# Reading a nanobody interface on a glutaredoxin domain-containing protein, one mutation at a time

The target is a glutaredoxin domain-containing protein from Chloroflexota, and the binder is a nanobody. Every structure and every outcome below was computed, not measured in a lab.

Target, numbered straight along the chain: MTKQLIMYSRSSGCPMMTLAKRVLEDYNIPYHEIFIDRDNIARQRVEEWTGFLSVPTLVIANPGELTPYEPPAYLPKGDTPRGVNRGAMITEPNIKELTDWLIQHHLITEISEA

Starting nanobody, also numbered straight along the chain rather than by an antibody scheme: QVQLVESGGGLVQAGGSLRLSCAASGYDFFILDMGWFRQAPGKEREGVAAMKFLVNRPLYADSVKGRFTISRDKGKNTVYLQMDSLKPEDTATYYCAAEIVEGDYYLPTHWGQGTQVTVSS

The predicted pose of the binder on its target:
Amino acid sequence: MTKQLIMYSRSSGCPMMTLAKRVLEDYNIPYHEIFIDRDNIARQRVEEWTGFLSVPTLVIANPGELTPYEPPAYLPKGDTPRGVNRGAMITEPNIKELTDWLIQHHLITEISEA
Amino acid sequence: QVQLVESGGGLVQAGGSLRLSCAASGYDFFILDMGWFRQAPGKEREGVAAMKFLVNRPLYADSVKGRFTISRDKGKNTVYLQMDSLKPEDTATYYCAAEIVEGDYYLPTHWGQGTQVTVSS
């Protein structure tokens, strides 16, 4: 059974979303996008998880589910979620943080010769 | 500030070969794509070949497949374009281009100054 990648995002673009999408697309990683500006439940989830409305927030979910397959690692209130590997969740990662997280979850299926 | 330095252009006979190179230098940047566009007089600039750096995957325009090969040095910000079986139709100014990220930001496409490739019939 294959877990799925979900990106909580906004329908309007931002640099961090563009970066995350480019990484996923270059690696041919399928993902489901949920727009928090169009889905009040999704917005509440991101706020509860991160303490903010921080997007992109990427989540590994069990099939048919929209939330992390395990609770995200504890993040002290007020701490930035940005780039923090929380296990099944990462928020606003840079390229290295996102790539390492994708490798950790076995979502990268190509061997790079770089 | 990231700079692209290209070299390798020139004049060759049809059927000949040339090798272009382009090196990116600067501070604290990451390349997503790097490669070449070309523009002949009176024509639109067109993509020729690109390397996707995250996955080391080359991409080619249909018109150059099988004749041109893009490659890179592992761990370096340098790409090479080996151009074989050159045709007069390949005559153009060739521009190195790179899509670059600095920190969290996708910078505007960086362009080299261009190098002339002329293929005589």

## The long third loop meets the second loop

The first candidate carries aspartate in place of Tyr106, in CDR3. Tyr106 rests against the target's Thr18 and hydrogen-bonds to the target's Arg22. How would you characterise the impact of this mutation on the bound state?

The bound state is predicted to be stabilised, and the candidate becomes the current lead. Asp106 itself makes no steady contact with the target. Nearby, the binder's Asp104 trades a salt bridge with target Arg82 for a hydrogen bond and packing with target Asn94, and the binder's Tyr105 now reaches target Met16. These shifts don't clearly explain the gain.

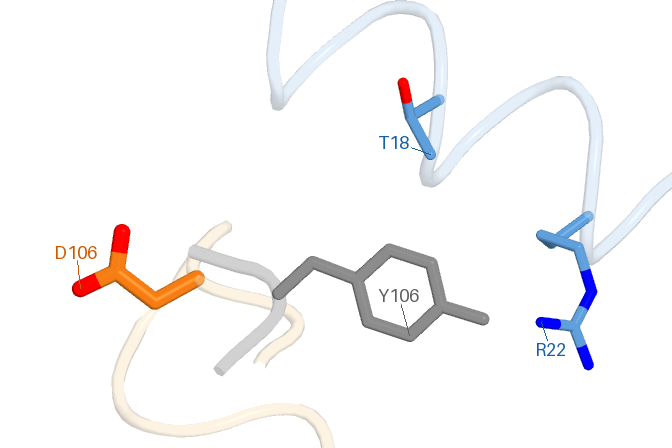
Aspartate in place of Tyr106, with the old side chain in gray, the new one in orange and target residues Thr18 and Arg22 in blue. Dashes in these pictures mark polar contacts in a single prediction; only those that persist from model to model count as bonds in the text.

Next comes alanine in place of Leu54, in CDR2. In the current lead, Leu54 nestles against the target's Val23, Tyr27 and Ile95. True or false: relative to the current lead, this mutation would favor binding to the target.

False; it is predicted to disfavor binding, and by a wide margin. The lead stays as it was. The model finds no arrangement it trusts, so there are no new contacts to read. A likely reason is size: alanine keeps too little of leucine's greasy side chain to cover those three residues.

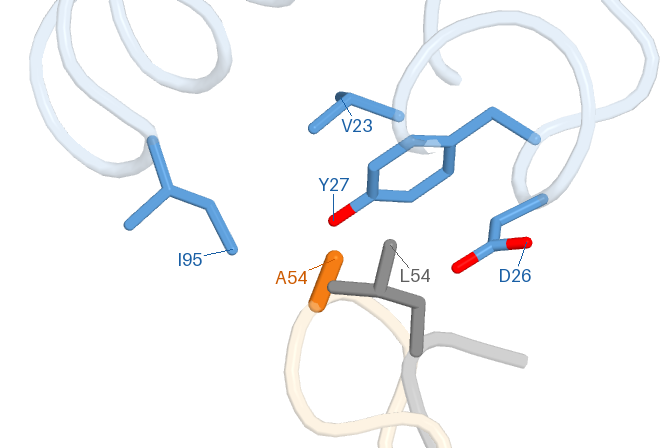
Alanine in place of Leu54, with target residues Val23, Asp26, Tyr27 and Ile95.

Back in CDR3, a candidate has isoleucine in place of Asp104, which hydrogen-bonds to the target's Asn94 and packs against it. Does this variant represent an improvement in binding to the target?

No, the prediction is a regression, and the mutation is dropped. Ile104 leans on target Met16 instead. The binder's Tyr105 also loses its hydrogen bond to the backbone of target Glu92 and its packing on target Pro93. Isoleucine cannot hydrogen-bond through its side chain, which probably accounts for the lost link to Asn94.

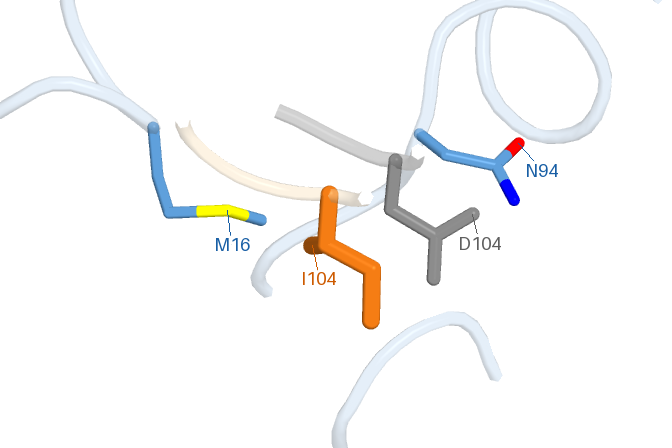
Isoleucine in place of Asp104, with target residues Met16 and Asn94.

Position 54 returns with a gentler change: isoleucine in place of Leu54, which still sits against target Val23, Tyr27 and Ile95. True or false: this mutation would cost the binder some of its binding to the target.

True, binding is predicted to be lost, so Leu54 stays. Ile54 keeps Val23 and Tyr27 but lets go of Ile95. The binder's Val55 picks up target Asp26, while Asp104 loses its contacts with Asn94. Leucine and isoleucine are equally greasy and equally large, so the branching of the side chain seems to matter here.

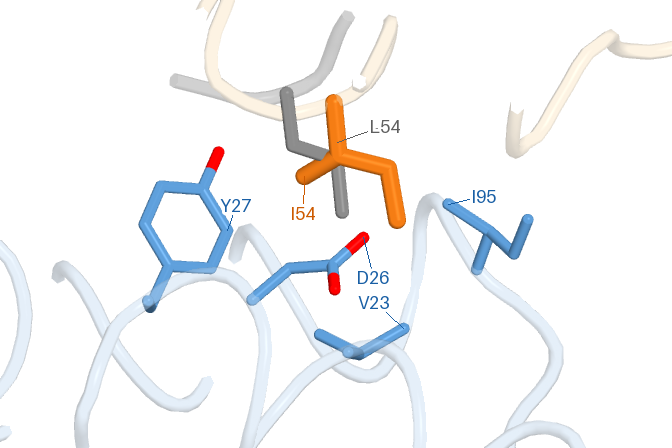
Isoleucine in place of Leu54, with target residues Val23, Asp26, Tyr27 and Ile95.

The next candidate makes two mutations at once: phenylalanine in place of Leu54, and lysine in place of Glu99 in CDR3. Leu54 has the contacts just described, and Glu99 forms a salt bridge with the target's Arg22. Is this pair an upgrade over the current lead for binding?

No, it's predicted to be a downgrade, and a large one. The lead is unchanged. Again no trustworthy arrangement emerges, so the new side chains' contacts are unknown. Lysine would put a positive charge where a negative one had paired with Arg22, a plausible source of trouble, but the pair cannot be split into separate effects.

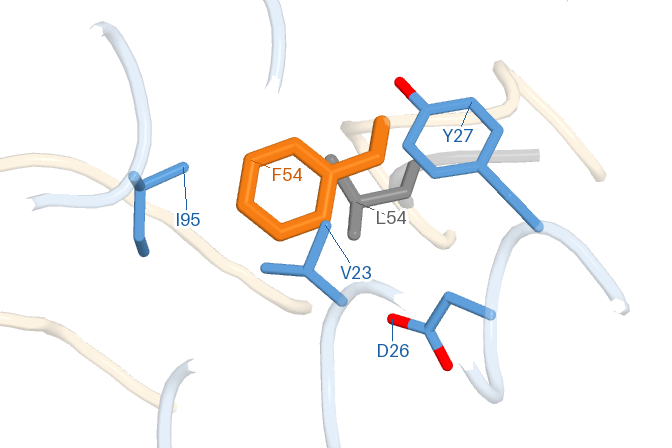
Phenylalanine in place of Leu54, with target residues Val23, Asp26, Tyr27 and Ile95.

Now leucine in place of Tyr105, in CDR3. Tyr105 is one of the busiest residues in the lead: it packs against target Met16, Arg82, Pro93 and Asn94, and its side chain hydrogen-bonds to the backbone of Glu92. How does this mutation change binding to the target?

It is predicted to erode binding, and Tyr105 is kept. Leu105 only grazes target Pro15. Around it, Asp104 swaps its contacts with Asn94 for a salt bridge with Arg82, and Leu54 loses Tyr27. The simplest reading is that leucine lacks both the aromatic ring and the hydroxyl group that tyrosine brings to this spot.

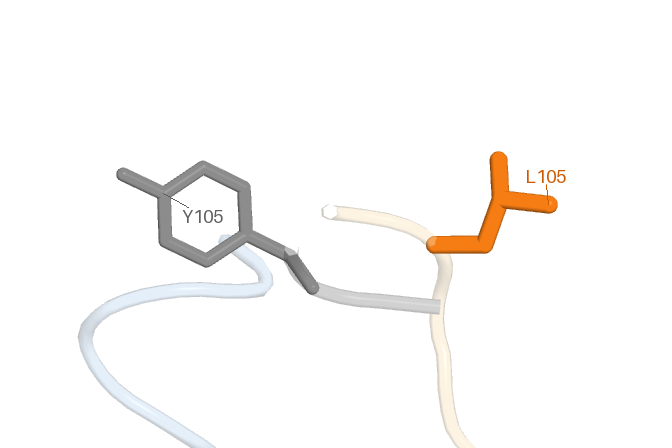
Leucine in place of Tyr105, the old binder laid onto the new pose, with no target residue close enough to be drawn.

Another double follows: isoleucine in place of Leu54 together with lysine in place of Asp104. As before, Leu54 covers target Val23, Tyr27 and Ile95, and Asp104 engages target Asn94. How would you characterise the impact of the two mutations on the bound state?

The bound state is predicted to be destabilised, and neither mutation is carried forward. The binder shifts on the target. Ile54 misses Ile95, Lys104 sits near the like-charged Arg82, and Tyr105 loses Glu92, Pro93 and Asn94. Repulsion between Lys104 and Arg82 may contribute, but isoleucine at 54 was already predicted to be worse by itself.

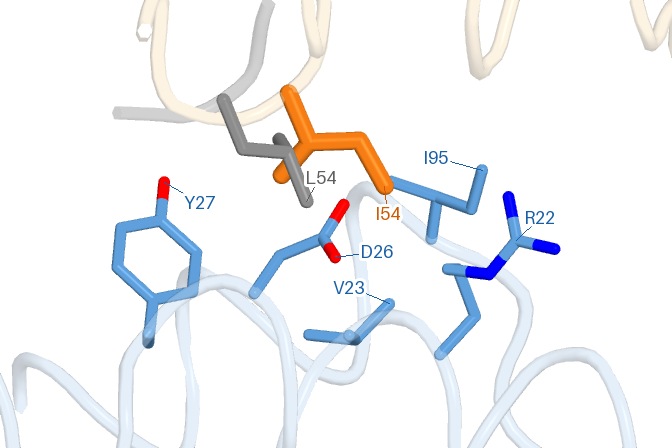
Isoleucine in place of Leu54, with target residues Arg22, Val23, Asp26, Tyr27 and Ile95.

## The first loop and the charged pair, Arg22 and Asp26

Attention moves to CDR1, where a candidate has lysine in place of Asp33. In the lead, Asp33 forms a salt bridge with target Arg22. True or false: relative to the current lead, this charge reversal would favor binding to the target.

False; binding is predicted to be about the same, so the lead keeps Asp33. Lys33 now sits near Arg22 with the same charge. The target's Asp26 lies close by too, so a positive side chain may gain from one neighbour roughly what it loses to the other.

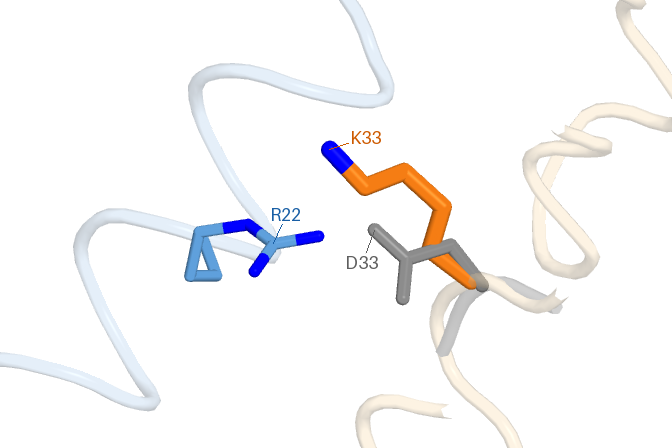
Lysine in place of Asp33, with target residue Arg22.

The same position is tried with tyrosine in place of Asp33, again at the expense of the salt bridge with Arg22. Does this variant represent an improvement in binding to the target?

No, it's a predicted regression, and Asp33 remains. Tyr33 hydrogen-bonds to target Asp26, and the binder's Tyr105 gains target Leu19, but Asp104 loses its hydrogen bond to Asn94. Tyrosine is neutral, so it probably cannot replace a salt bridge with a charged pairing of its own.

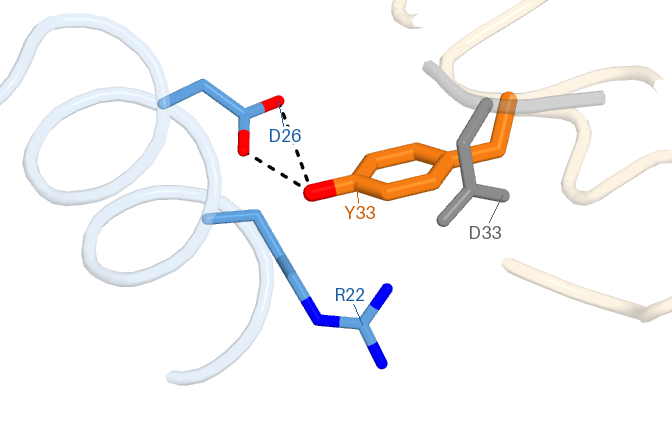
Tyrosine in place of Asp33, with target residues Arg22 and Asp26.

A third option is arginine in place of Asp33, once more giving up the salt bridge with Arg22. True or false: this mutation would cost the binder some of its binding to the target.

False; the binder is predicted to gain binding, and the candidate becomes the current lead. Arg33 forms a salt bridge with target Asp26 and packs against both Asp26 and Arg22, despite sharing Arg22's charge. The binder's Leu107 also reaches Arg22. In exchange, Lys52 loses its salt bridge with Asp26, and Asp104 loses Asn94. The new charge pairing with Asp26 is the likeliest benefit.

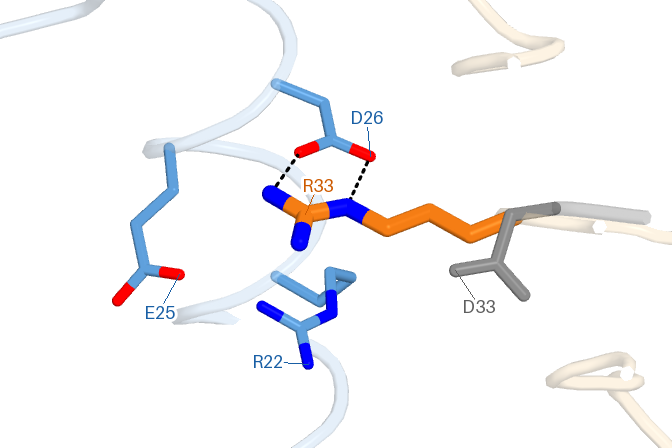
Arginine in place of Asp33, with target residues Arg22, Glu25 and Asp26.

The next candidate has leucine in place of Arg33 and tryptophan in place of Phe53, in CDR2. Arg33 holds the contacts just described, while Phe53 has no steady contact with the target. Is this pair an upgrade over the current lead for binding?

No, it's a predicted downgrade, and both original residues stay. Leu33 scarcely meets Arg22, and Trp53 finds no steady partner. The binder's Leu32 and Leu107 both lose Arg22, and Lys52 loses its packing on Asp26, although Arg57 gains a hydrogen bond to Asp26's backbone. Uncharged leucine cannot form a salt bridge with Asp26, which fits the result, but tryptophan's share is unknown.

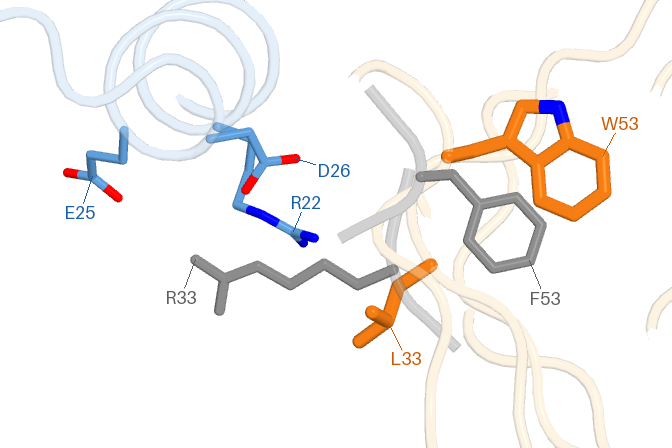
Leucine in place of Arg33 and tryptophan in place of Phe53, with target residues Arg22, Glu25 and Asp26.

## Across the second and third loops

Here leucine takes the place of Val55, in CDR2, and isoleucine the place of Asp106, in CDR3. Val55 packs against target Tyr27; Asp106 makes only slight contact with target Pro15. How do these mutations change binding to the target?

They are predicted to erode it, and the lead stands. Leu55 keeps Tyr27, and Ile106 gains target Thr18, Leu19 and Arg22. Elsewhere, Tyr105 loses Arg82 and Asn94, and Arg33 loses its packing on Asp26. More contact at 106 evidently doesn't guarantee a better prediction, and the contacts don't show which mutation does the harm.

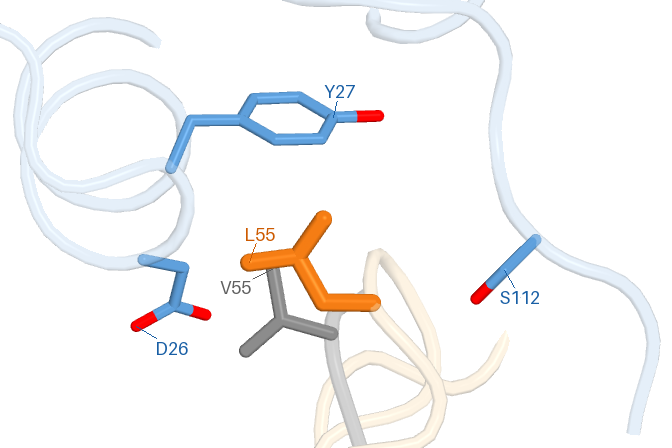
Leucine in place of Val55, with target residues Asp26, Tyr27 and Ser112.

Then leucine in place of Arg57, in CDR2, whose side chain forms a salt bridge with target Glu110. How would you characterise the impact of this mutation on the bound state?

The bound state is predicted to be essentially unaltered, so the mutation isn't adopted. Leu57 has no steady target contact, and the packing of Arg33 on Asp26 and of Leu107 on Arg22 also disappears. The salt bridge with Glu110 seems to add little, perhaps because charges in contact with water gain less from pairing.

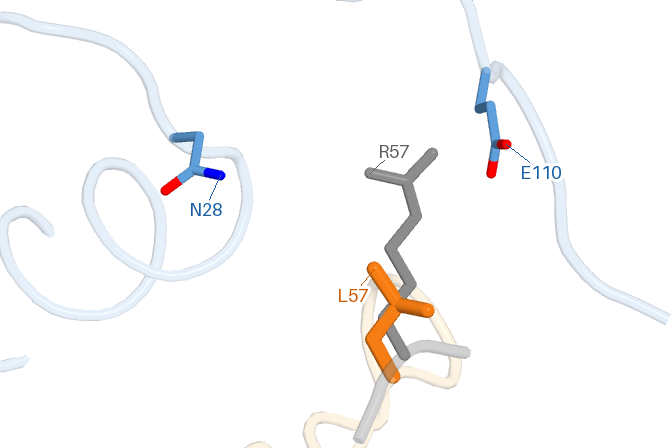
Leucine in place of Arg57, with target residues Asn28 and Glu110.

A quieter candidate has valine in place of Ile100, in CDR3. Ile100 makes no steady contact with the target. True or false: relative to the current lead, this mutation would favor binding to the target.

False; binding is predicted to be about the same, and Ile100 stays. Val100 makes no steady contact either. Asp104 regains Asn94, while Arg33 and Leu107 lose some packing. The swap trades one greasy side chain for a slightly smaller one, so a small effect is unsurprising.

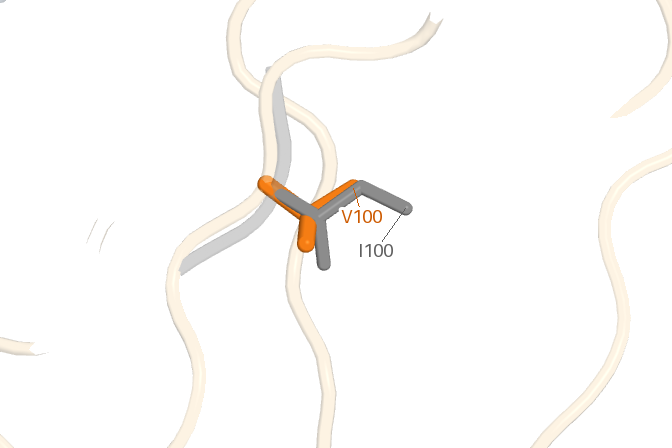
Valine in place of Ile100, with no target residue close enough to be drawn.

Position 54 comes up again, with asparagine in place of Leu54. In the current lead, Leu54 packs against target Val23 and Tyr27, and its backbone hydrogen-bonds to Ser112. Does this variant represent an improvement in binding to the target?

No, it's predicted to be a severe regression, and Leu54 is retained. The model offers no arrangement worth trusting. Asparagine is close to leucine in size but polar, so it is probably a poor partner for the greasy surface that leucine covers.

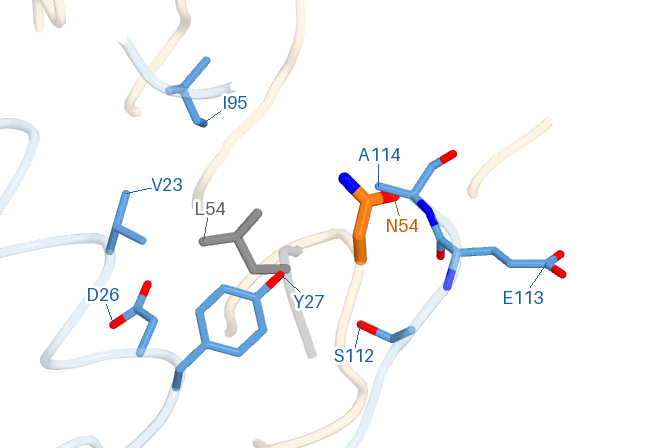
Asparagine in place of Leu54, the variant laid onto the earlier design's pose, with target residues including Val23, Tyr27, Ile95 and Ser112.

## The first loop beside Ile95, and the edge of the second

This candidate pairs methionine in place of Leu32, in CDR1, with valine in place of Pro108, in CDR3. Leu32 packs against target Arg22 and Ile95; Pro108 has no steady target contact. True or false: these mutations would cost the binder some of its binding to the target.

False; it is predicted to gain binding, and both mutations enter the current lead. Met32 keeps the same two partners, Val108 still has none, and Arg33 loses its packing on Asp26. The contacts don't explain the gain, and nothing here divides the credit between the two.

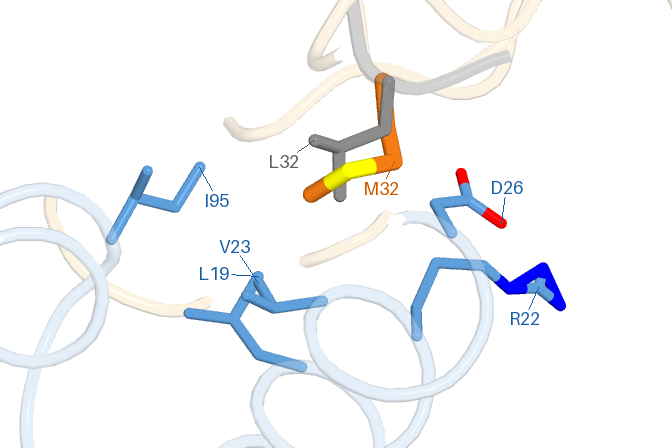
Methionine in place of Leu32, with target residues Leu19, Arg22, Val23, Asp26 and Ile95.

Position 32 is tested again with phenylalanine in place of Met32, which touches Arg22 and Ile95. Is this mutation an upgrade over the current lead for binding?

No, it's predicted to be a steep downgrade, and Met32 stays. Yet Phe32 touches more of the target: Leu19 and Val23 as well as Arg22 and Ile95. Meanwhile, Arg33 and Leu107 lose their packing on Arg22, and the binder's Asn56 loses its hydrogen bond to the backbone of target Glu113. A bulky, rigid ring may crowd its neighbours, though the contacts alone don't account for so large a drop.

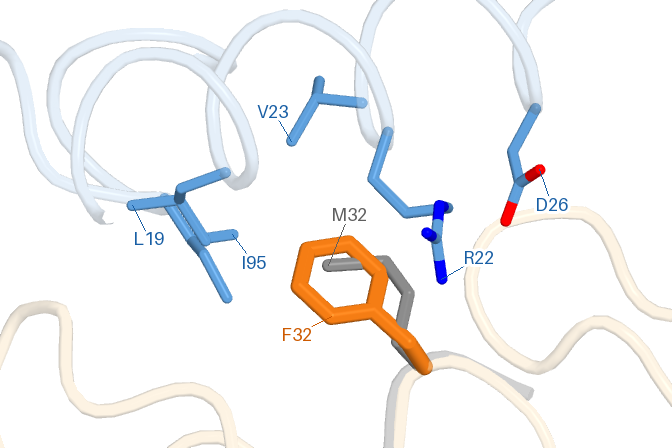
Phenylalanine in place of Met32, with target residues Leu19, Arg22, Val23, Asp26 and Ile95.

The last candidate has serine in place of Phe53, in CDR2, where the phenylalanine brushes lightly against target Ser112. How does this mutation change binding to the target?

It is predicted to leave binding about as it is, and the lead doesn't change. Ser53 makes the same light contact, though Asn56 loses its hydrogen bond to Glu113's backbone. Phe53 had little contact to lose, which probably explains the flat result.

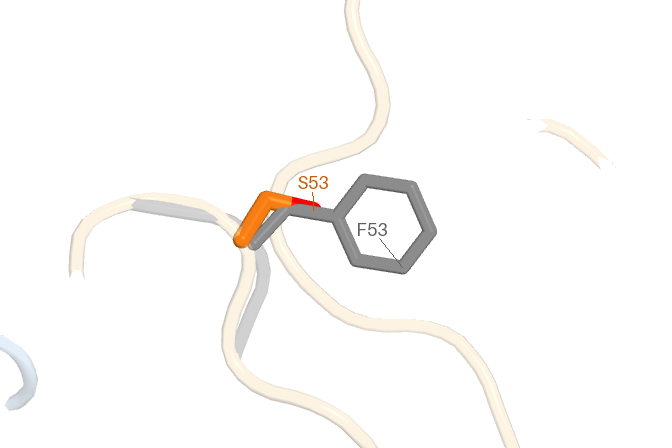
Serine in place of Phe53, with no target residue close enough to be drawn.

## The finished interface

The overall best is the lead that stands after the methionine and valine pair. It differs from the start by aspartate at 106, arginine at 33, methionine at 32 and valine at 108, and it is predicted to bind far better than the starting nanobody.

Final design: QVQLVESGGGLVQAGGSLRLSCAASGYDFFIMRMGWFRQAPGKEREGVAAMKFLVNRPLYADSVKGRFTISRDKGKNTVYLQMDSLKPEDTATYYCAAEIVEGDYDLVTHWGQGTQVTVSS

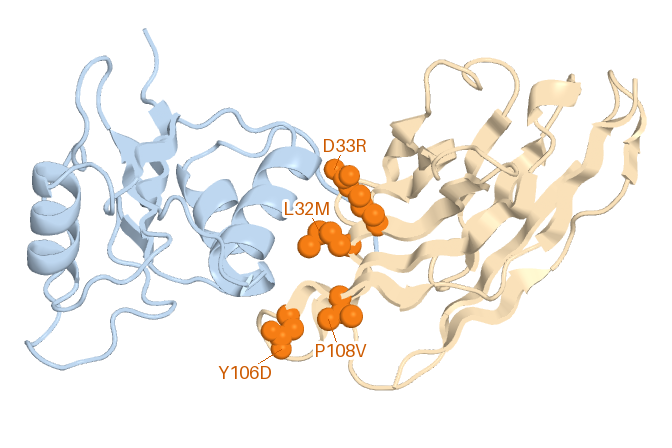
The whole final complex, with the target in pale blue, the binder in pale orange and the side chains that differ from the start as orange spheres.

## What this target wants from a binder

The predictions favor a greasy side chain of just the right shape at position 54, facing the target's Val23 and Tyr27. Leucine outranks isoleucine, while alanine and asparagine fare far worse. Phenylalanine also did badly there, but only alongside a second mutation.

At position 33, they favor a long, positively charged side chain that can pair with target Asp26. Arginine does best, lysine merely matches the original aspartate, and tyrosine falls behind. Leucine looks poor too, with the caveat that it came with tryptophan at 53. Glu99 supplies the matching negative charge for target Arg22; its one replacement, lysine, was never tested alone.

Position 105 favors tyrosine, which combines packing on Met16, Arg82, Pro93 and Asn94 with a hydrogen bond to Glu92's backbone. Next to it, aspartate at 104 is favored over isoleucine, even though its own contacts come and go. Lysine there is doubtful, given Arg82's positive charge, but it was tried only with a change at 54.

Position 32 suits a flexible, greasy side chain against Arg22 and Ile95. Methionine is a reasonable choice, though its gain is shared with valine at 108, and phenylalanine is best avoided. At 106, aspartate is favored over tyrosine for reasons the contacts don't reveal. Positions 53, 57 and 100 tolerated the single changes tried, so they look like places with room to vary.

The broader lesson is to match charge with charge around Arg22 and Asp26, keep the greasy patch greasy and well fitted, and not to count contacts as a substitute for fit: phenylalanine at 32 touched more of the target and was still predicted to bind far worse.